# Reviewing a minibinder for a carboxymuconolactone decarboxylase-like protein

The target, a carboxymuconolactone decarboxylase-like domain-containing protein from Lactobacillales: MDKYEHGLKIREAVIGKEASQLVSDSLSDIAPILNQKTLLAFDEAESRSILTMQQREMITITTLLTQGDTTGQLRIHIQGALNVGLKRDEIVETFIHCLPYVGFPRVLNAISVAKEIFSKK

The starting design, a 90-residue minibinder: SELDKLSVRELEVEVYAAANEIKESNDDNDEVKEFVTEIVDQVREQAQGDETARRKAYKNARKALSQIAANPGKLSKDEADKLIRMVKGQ

Predicted structure:
């Protein structure tokens, strides 16, 4: 399995096949090299193998929260956190834990996105 | 040619990929989606130990997911209980 196929399998395991395909579709016409680099990033992260998928997804949503202006990616990765078995209260507590380091506005925005994702069926 | 050939890391990926695919293929069946979510919850709990325990948990979960995928519309309470016991290694 080449590194792009492996990266795709990892992305699908985290964010799901439909969301993974939407990412590819959104990039393949305008920035195909960016889609390729995204797949390599998933391949490289899994190849290191020290962190579990839950740990990696918890870190991912924390870094997206910290950056801000990441609502689209945060939606995808909060669902990814649920997919790999993080509980709703674990996701909420992860964001609350960030409060002394990132401040109220970023945490409140992340909680709002989490509520949106949790309300979906 | 079985799950025994896969590393613990590869097994973990297979479990979550299979779980996502079943849920996506059964988007209009809340019972199947909820049950797959329960399998994911249980495998996470069972995979808390050393590499041997993690490997066993992921193998059992992947087998349970294969049975769900084969007959998604036929999940009786007894069959659901059997699959949970499989994931627990019972």
């Amino acid at each position: 399995m080449d590194k792009y196929e492996h990266g795709l399998k990892i992305r699908e395991a985290v964010i799901g096949k439909e969301a993974s395909q939407l990412v590819s579709d959104s990039l393949s016409d305008i920035a195909p090299i960016l889609n390729q680099k995204t797949l390599l990033a998933f391949d490289e992260a899994e190849s290191r193998s020290i962190l579990t998928m839950q740990q990696r997804e918890m870190i991912t949503i924390t870094t997206l929260l910290t950056q801000g202006d990441t609502t689209g990616q945060l939606r995808i990765h909060i669902q990814g956190a649920l997919n790999v078995g993080l509980k709703r209260d674990e996701i909420v507590e992860t964001f609350i834990h960030c409060l002394p380091y990132v401040g109220f506005p970023r945490v409140l925005n992340a909680i709002s996105v989490a509520k949106e994702i949790f309300s979906k069926k | 040619s079985e799950l025994d050939k896969l590393s613990v890391r590869e097994l973990e990926v297979e479990v979550y990929a299979a779980a996502n695919e079943i849920k996506e293929s059964n988007d209009d069946n809340d019972e199947v989606k909820e049950f797959v979510t329960e399998i994911v919850d249980q495998v996470r709990e069972q995979a808390q130990g050393d590499e041997t325990a993690r490997r066993k948990a992921y193998k059992n979960a992947r087998k349970a997911l294969s049975q769900i995928a084969a007959n998604p519309g036929k999940l009786s309470k007894d069959e659901a209980d059997k699959l949970i016991r499989m994931v627990k290694g019972q």

The site spanned three stretches of the target: Lys9 to Glu18, Glu46 to Gln54, and Asn83 to Glu90. The binder's first helix, from Arg9 to Glu24, supplied most of the starting interface, while its second helix formed salt bridges with target Lys87 and Glu90. All structures and binding effects described here were computed, and none was measured in a laboratory.

## R9A, E14D and N20E

Relative to the starting design, R9A, E14D and N20E together seemed to strongly disfavor complex formation in the prediction. The variant could not be placed reliably on the target. Originally, binder Arg9 had formed a salt bridge with target Glu46, binder Glu14 had paired with target Lys9, and binder Asn20 had hydrogen-bonded to the backbone of target Glu12 and Ala13. Removing a charge, shortening a side chain and losing a hydrogen-bond donor could each have contributed.

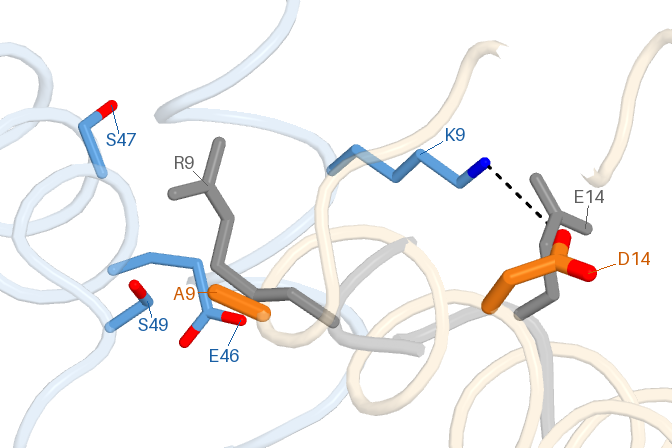
R9A and E14D near target Lys9, Glu46 and Ser49, with old side chains in gray, new ones in orange and target residues in blue. These views use one predicted model apiece and draw its polar contacts as dashes; the discussion ignores those that don't recur across predictions.

## Y16I

With Y16I in place, the target was predicted to be engaged worse than by the starting design. Binder Tyr16 had rested against target Ala13, Met53 and Val84, with hydrogen bonds to Gln54 and the Val84 backbone. The variant gave no dependable binding geometry, but a short, branched isoleucine may have been a poor substitute for a broad ring on this nonpolar patch.

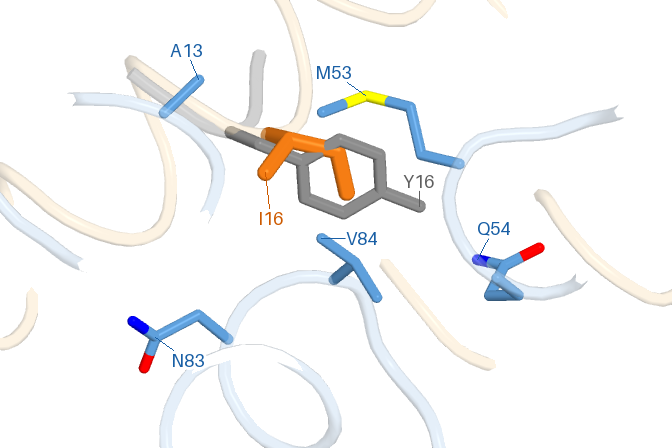
Y16I beside target Ala13, Met53, Gln54 and Val84.

## K23R

The sequence containing K23R was predicted to bind more tightly than the starting design. At this position on the binder's first helix, lysine and arginine both only grazed target Asn83, so the contacts did not explain the gain. The mutation was carried forward.

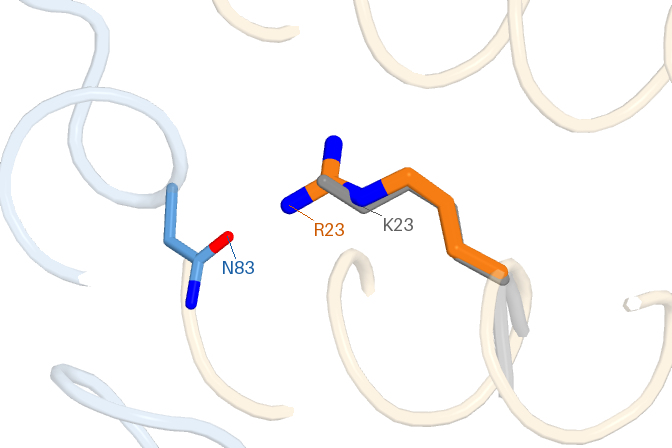
K23R near target Asn83.

## R9M and E24R

Relative to the best design so far, R9M with E24R was predicted to strongly disfavor complex formation. Binder Met9 still lay against target Glu46 and Ser49 but could not form the salt bridge. Binder Glu24 had nestled against target Gly16, Lys17 and Glu18, hydrogen-bonding to the backbone of the last two, whereas Arg24 found no lasting partner. Polar anchors were thus lost at both ends of the helix's binding face, and either loss could have mattered.

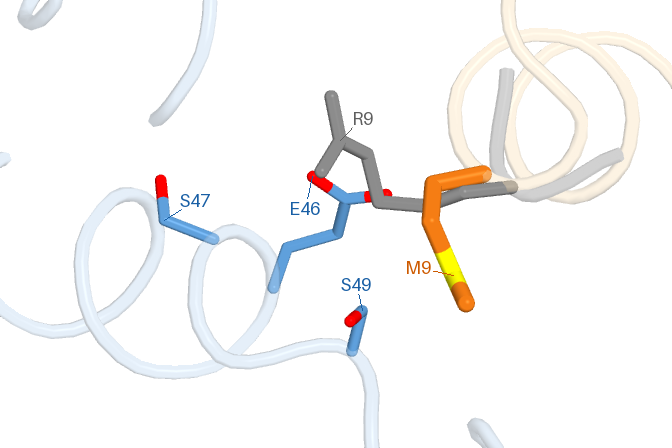
R9M beside target Glu46, Ser47 and Ser49.

## R44Y and K63N

With R44Y and K63N in place, the target was predicted to be engaged about as well as by the best design so far. On the second helix, binder Arg44 gave up a salt bridge with target Glu90 and a hydrogen bond to the Gly85 backbone, and the tyrosine settled against target Gln54 and Lys87. New packing may have offset the lost polar bonds. Binder position 63, on the third helix, had no persistent target contact in either form. Neither mutation was kept.

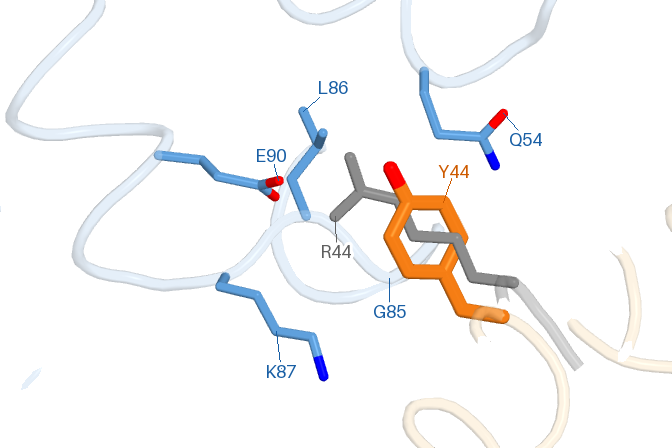
R44Y among target Gln54, Gly85, Lys87 and Glu90.

## E24F

The sequence containing E24F was predicted to bind far more loosely than the best design so far. Binder Phe24 touched only target Glu18 and lost the backbone hydrogen bonds. Target Lys17 and Glu18 lie at the start of a helix, where exposed backbone NH groups welcome an acceptor. Glutamate probably capped that helix, which a phenyl ring cannot do.

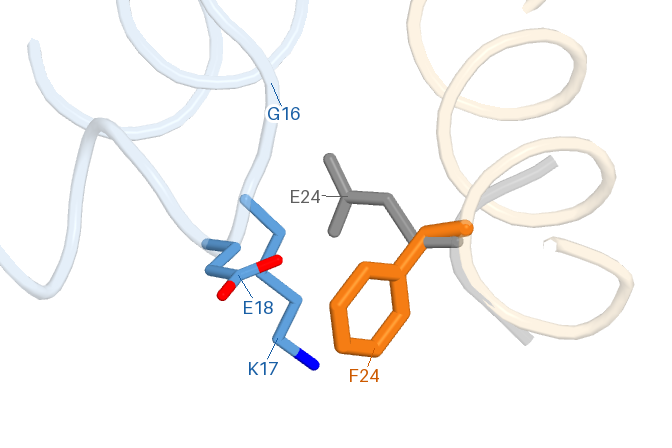
E24F beside target Gly16, Lys17 and Glu18.

## A17G and N20F

Against the best design so far, A17G with N20F appeared to strongly disfavor the modelled complex, and no trustworthy arrangement emerged. Binder Ala17 had touched target Ala13, and binder Asn20 had fitted against target Gly16 and Asn83 while bonding to the backbone nearby. Glycine tends to weaken helices, and phenylalanine is bulky and lacks the amide, so both were plausible causes.

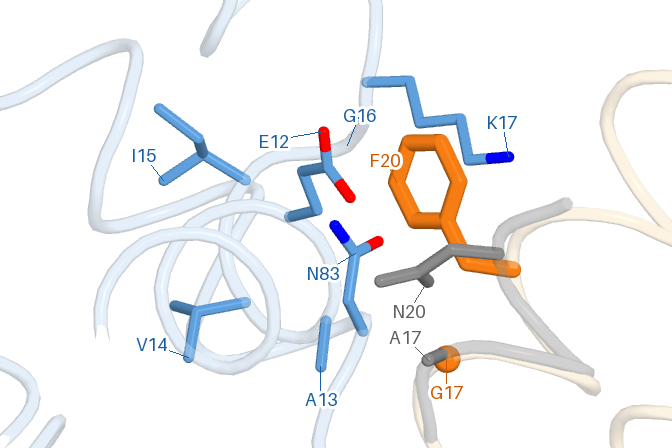
A17G and N20F near target Glu12, Ala13, Gly16 and Asn83.

## E24R

With E24R alone, predicted engagement of the target was far worse than for the best design so far. The binder's position on the target became uncertain. A positive charge might have seemed a natural match for target Glu18, but arginine cannot accept the backbone hydrogen bonds that binder Glu24 did. This mutation was damaging even without R9M, leaving the cost of Met9 unresolved.

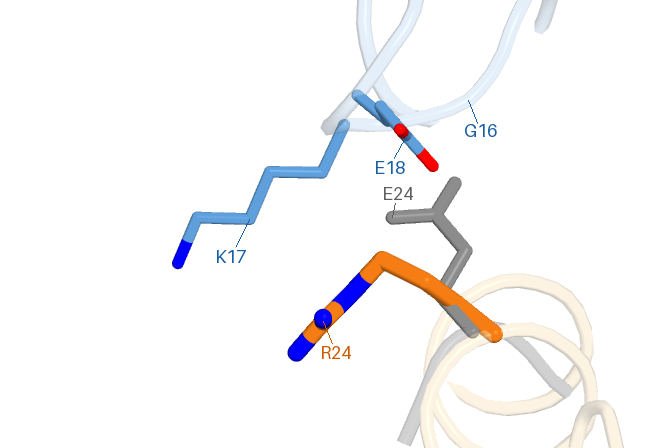
E24R near target Gly16, Lys17 and Glu18.

## E12K and Y16L

The sequence containing E12K and Y16L was expected to bind more loosely than the best design so far. Binder Glu12 had lain against target Met53 and hydrogen-bonded to its backbone, while Lys12 bonded to target Gln54 instead. Binder Leu16 kept contact with target Met53 and Val84 but lost Ala13 and the hydrogen bond to Gln54. Poorer coverage of the nonpolar patch was a possible cause, though the charge reversal could also have contributed.

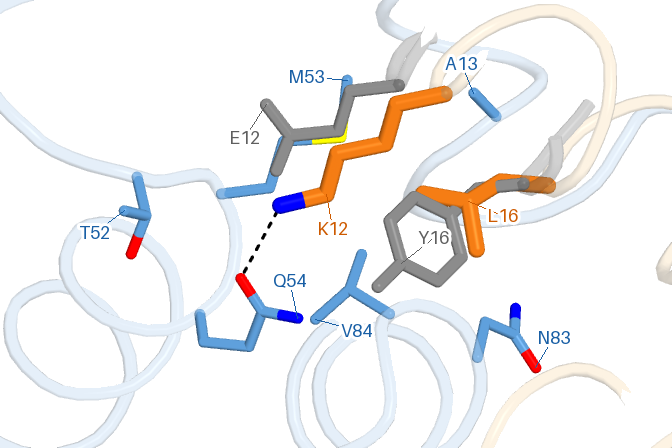
E12K and Y16L around target Ala13, Met53, Gln54 and Val84.

## A17L and R44Y

Relative to the best design so far, A17L with R44Y was predicted to favor complex formation. Where binder Ala17 had reached only target Ala13, leucine also met target Lys9 and Glu12, probably along their aliphatic stems. Binder Tyr44 lay against target Gln54, Gly85, Lys87 and Glu90, replacing the salt bridge to Glu90 with a hydrogen bond. The neutral result for R44Y with K63N pointed toward Leu17 as the source of the gain, but it was not tested alone. Both mutations were carried forward.

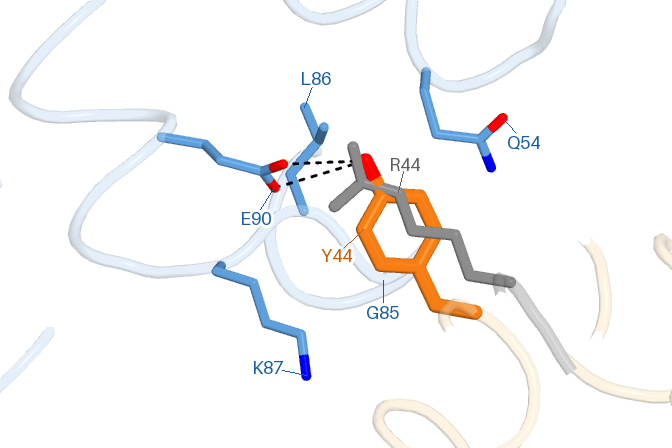
R44Y beside target Gln54, Gly85, Lys87 and Glu90.

## D41Q, E45D and S76T

With D41Q, E45D and S76T in place, the target was predicted to be engaged better than by the best design so far. Binder Asp41 had only brushed target Gly85 and Lys87, while the longer glutamine rested against both. Binder Asp45 preserved the salt bridge that Glu45 had made with target Lys87, and loop position 76 of the binder stayed clear of the target. Meanwhile, binder Tyr44 lost its Lys87 contact and its hydrogen bond to Glu90. No single mutation could be credited, and all three were retained.

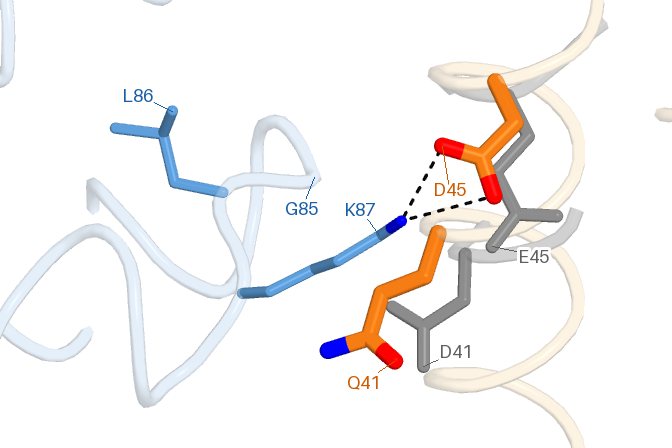
D41Q and E45D near target Gly85, Leu86 and Lys87.

## E24D and Q41D

The sequence containing E24D and Q41D bound more loosely in the prediction than the best design so far. Binder Asp24 remained close to the like charge of target Glu18 but lost the backbone hydrogen bonds, suggesting that it was too short to cap the helix. Binder Asp41 traded glutamine's packing for a hydrogen bond from its own backbone to target Lys87. The two effects could not be separated.

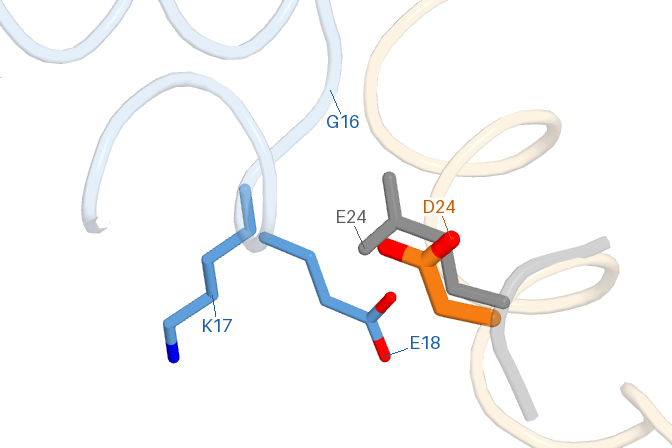
E24D beside target Gly16, Lys17 and Glu18.

## Y16F

Relative to the best design so far, Y16F seemed to leave predicted complex formation essentially unaffected. Binder Phe16 retained contact with target Ala13, Met53 and Val84 while losing the hydrogen bonds to Gln54 and the Val84 backbone. This suggested that the ring mattered more than the hydroxyl. Tyrosine was kept.

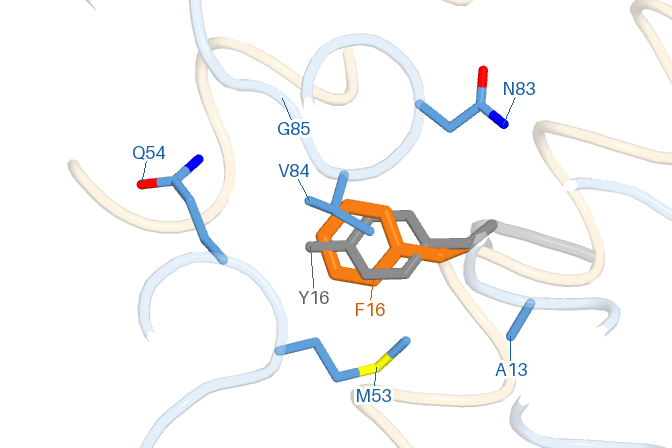
Y16F among target Ala13, Met53, Gln54 and Val84.

## L17R

With L17R in place, modelled engagement of the target was worse than for the best design so far. Binder Arg17 gained a salt bridge with target Glu12 but brought a positive charge close to target Lys9. That lysine lost its salt bridge with binder Glu14 and its contact with binder Val13. Repulsion apparently outweighed the new pairing, whereas the uncharged leucine had left both interactions intact.

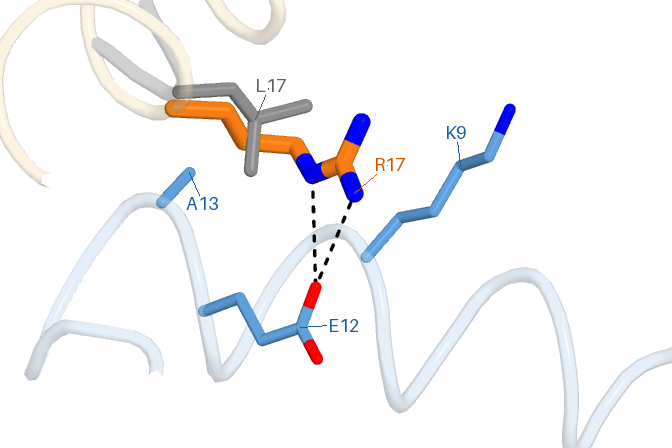
L17R near target Lys9, Glu12 and Ala13.

## Y16I

The sequence containing Y16I, now on the updated background, was predicted to bind more loosely than the best design so far. Binder Ile16 touched target Ala13, Met53 and Val84 without making the tyrosine's hydrogen bonds. Phenylalanine had lost those bonds at no evident cost, so side-chain shape was the likelier explanation. Binder Arg9 also lost a hydrogen bond to the backbone of target Leu51.

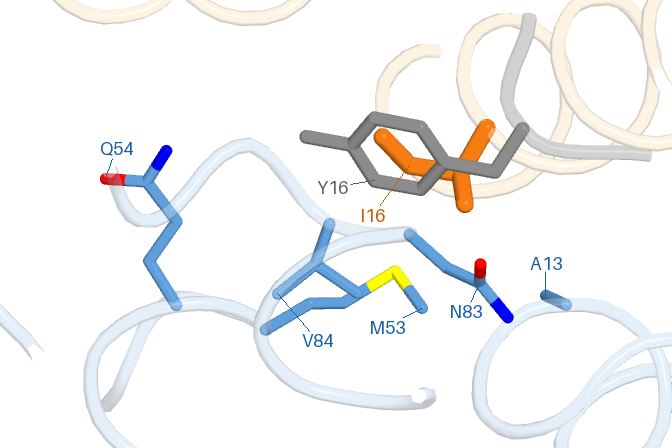
Y16I against target Ala13, Met53 and Val84.

## Q41N

Compared with the best design so far, Q41N left complex formation about the same in the prediction. Binder Asn41 kept contact with target Lys87 but no longer reached Gly85, so that contact appeared dispensable. Glutamine stayed in the design.

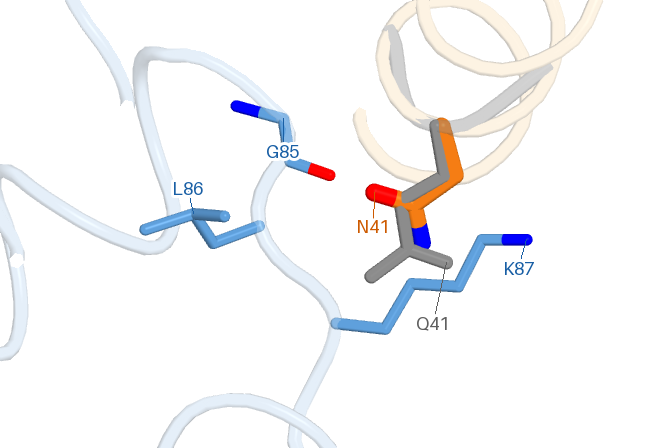
Q41N beside target Gly85, Leu86 and Lys87.

## Y16L

With Y16L alone, the target was predicted to be engaged worse than by the best design so far. Like isoleucine, binder Leu16 reached target Ala13, Met53 and Val84, and the bond from binder Arg9 to the target Leu51 backbone again disappeared. Hydrophobicity alone seemed insufficient here, probably because a flat ring filled the space better.

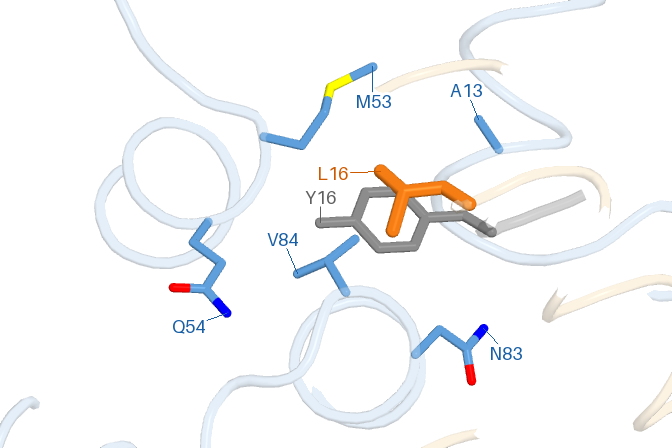
Y16L near target Ala13, Met53, Gln54 and Val84.

## The final design and what the target wants

The best design overall carried A17L, K23R, D41Q, R44Y, E45D and S76T: SELDKLSVRELEVEVYLAANEIRESNDDNDEVKEFVTEIVQQVYDQAQGDETARRKAYKNARKALSQIAANPGKLTKDEADKLIRMVKGQ

It was predicted to bind far better than the starting design, with a confidently modelled interface in which binder Arg23 hydrogen-bonded to target Asn83.

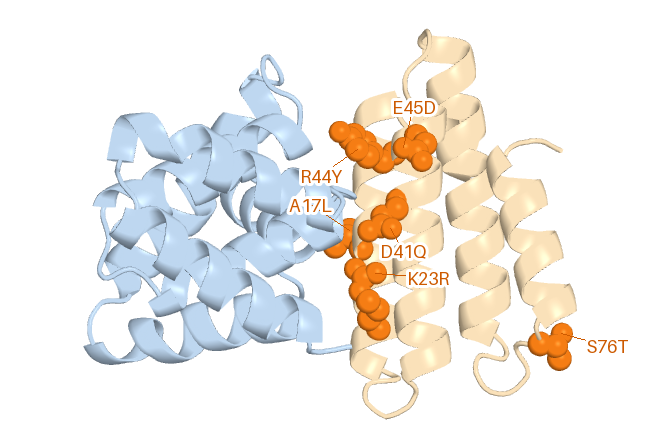
The final complex, with the target in pale blue, the binder in pale orange and the side chains that differ from the start as orange spheres.

The predictions favored an interface carried by the binder's first helix. Its clearest needs were glutamate at position 24, to accept hydrogen bonds from the backbone of target Lys17 and Glu18, and tyrosine or phenylalanine at position 16, over target Ala13, Met53 and Val84. They also preferred leucine to arginine at binder position 17, and arginine to lysine at 23. Binder Arg9, Glu14 and Asn20 looked worth preserving for their polar bonds, although they were only mutated in combinations.

On the second helix, the favored design placed a neutral amide at position 41 and an acid at 45 against target Lys87, with Tyr44 beside target Gln54 and Gly85, but their individual contributions remained uncertain. The predictions argued against leucine or isoleucine at binder position 16, a positive charge at 17 next to target Lys9, and above all an aromatic or basic replacement for binder Glu24.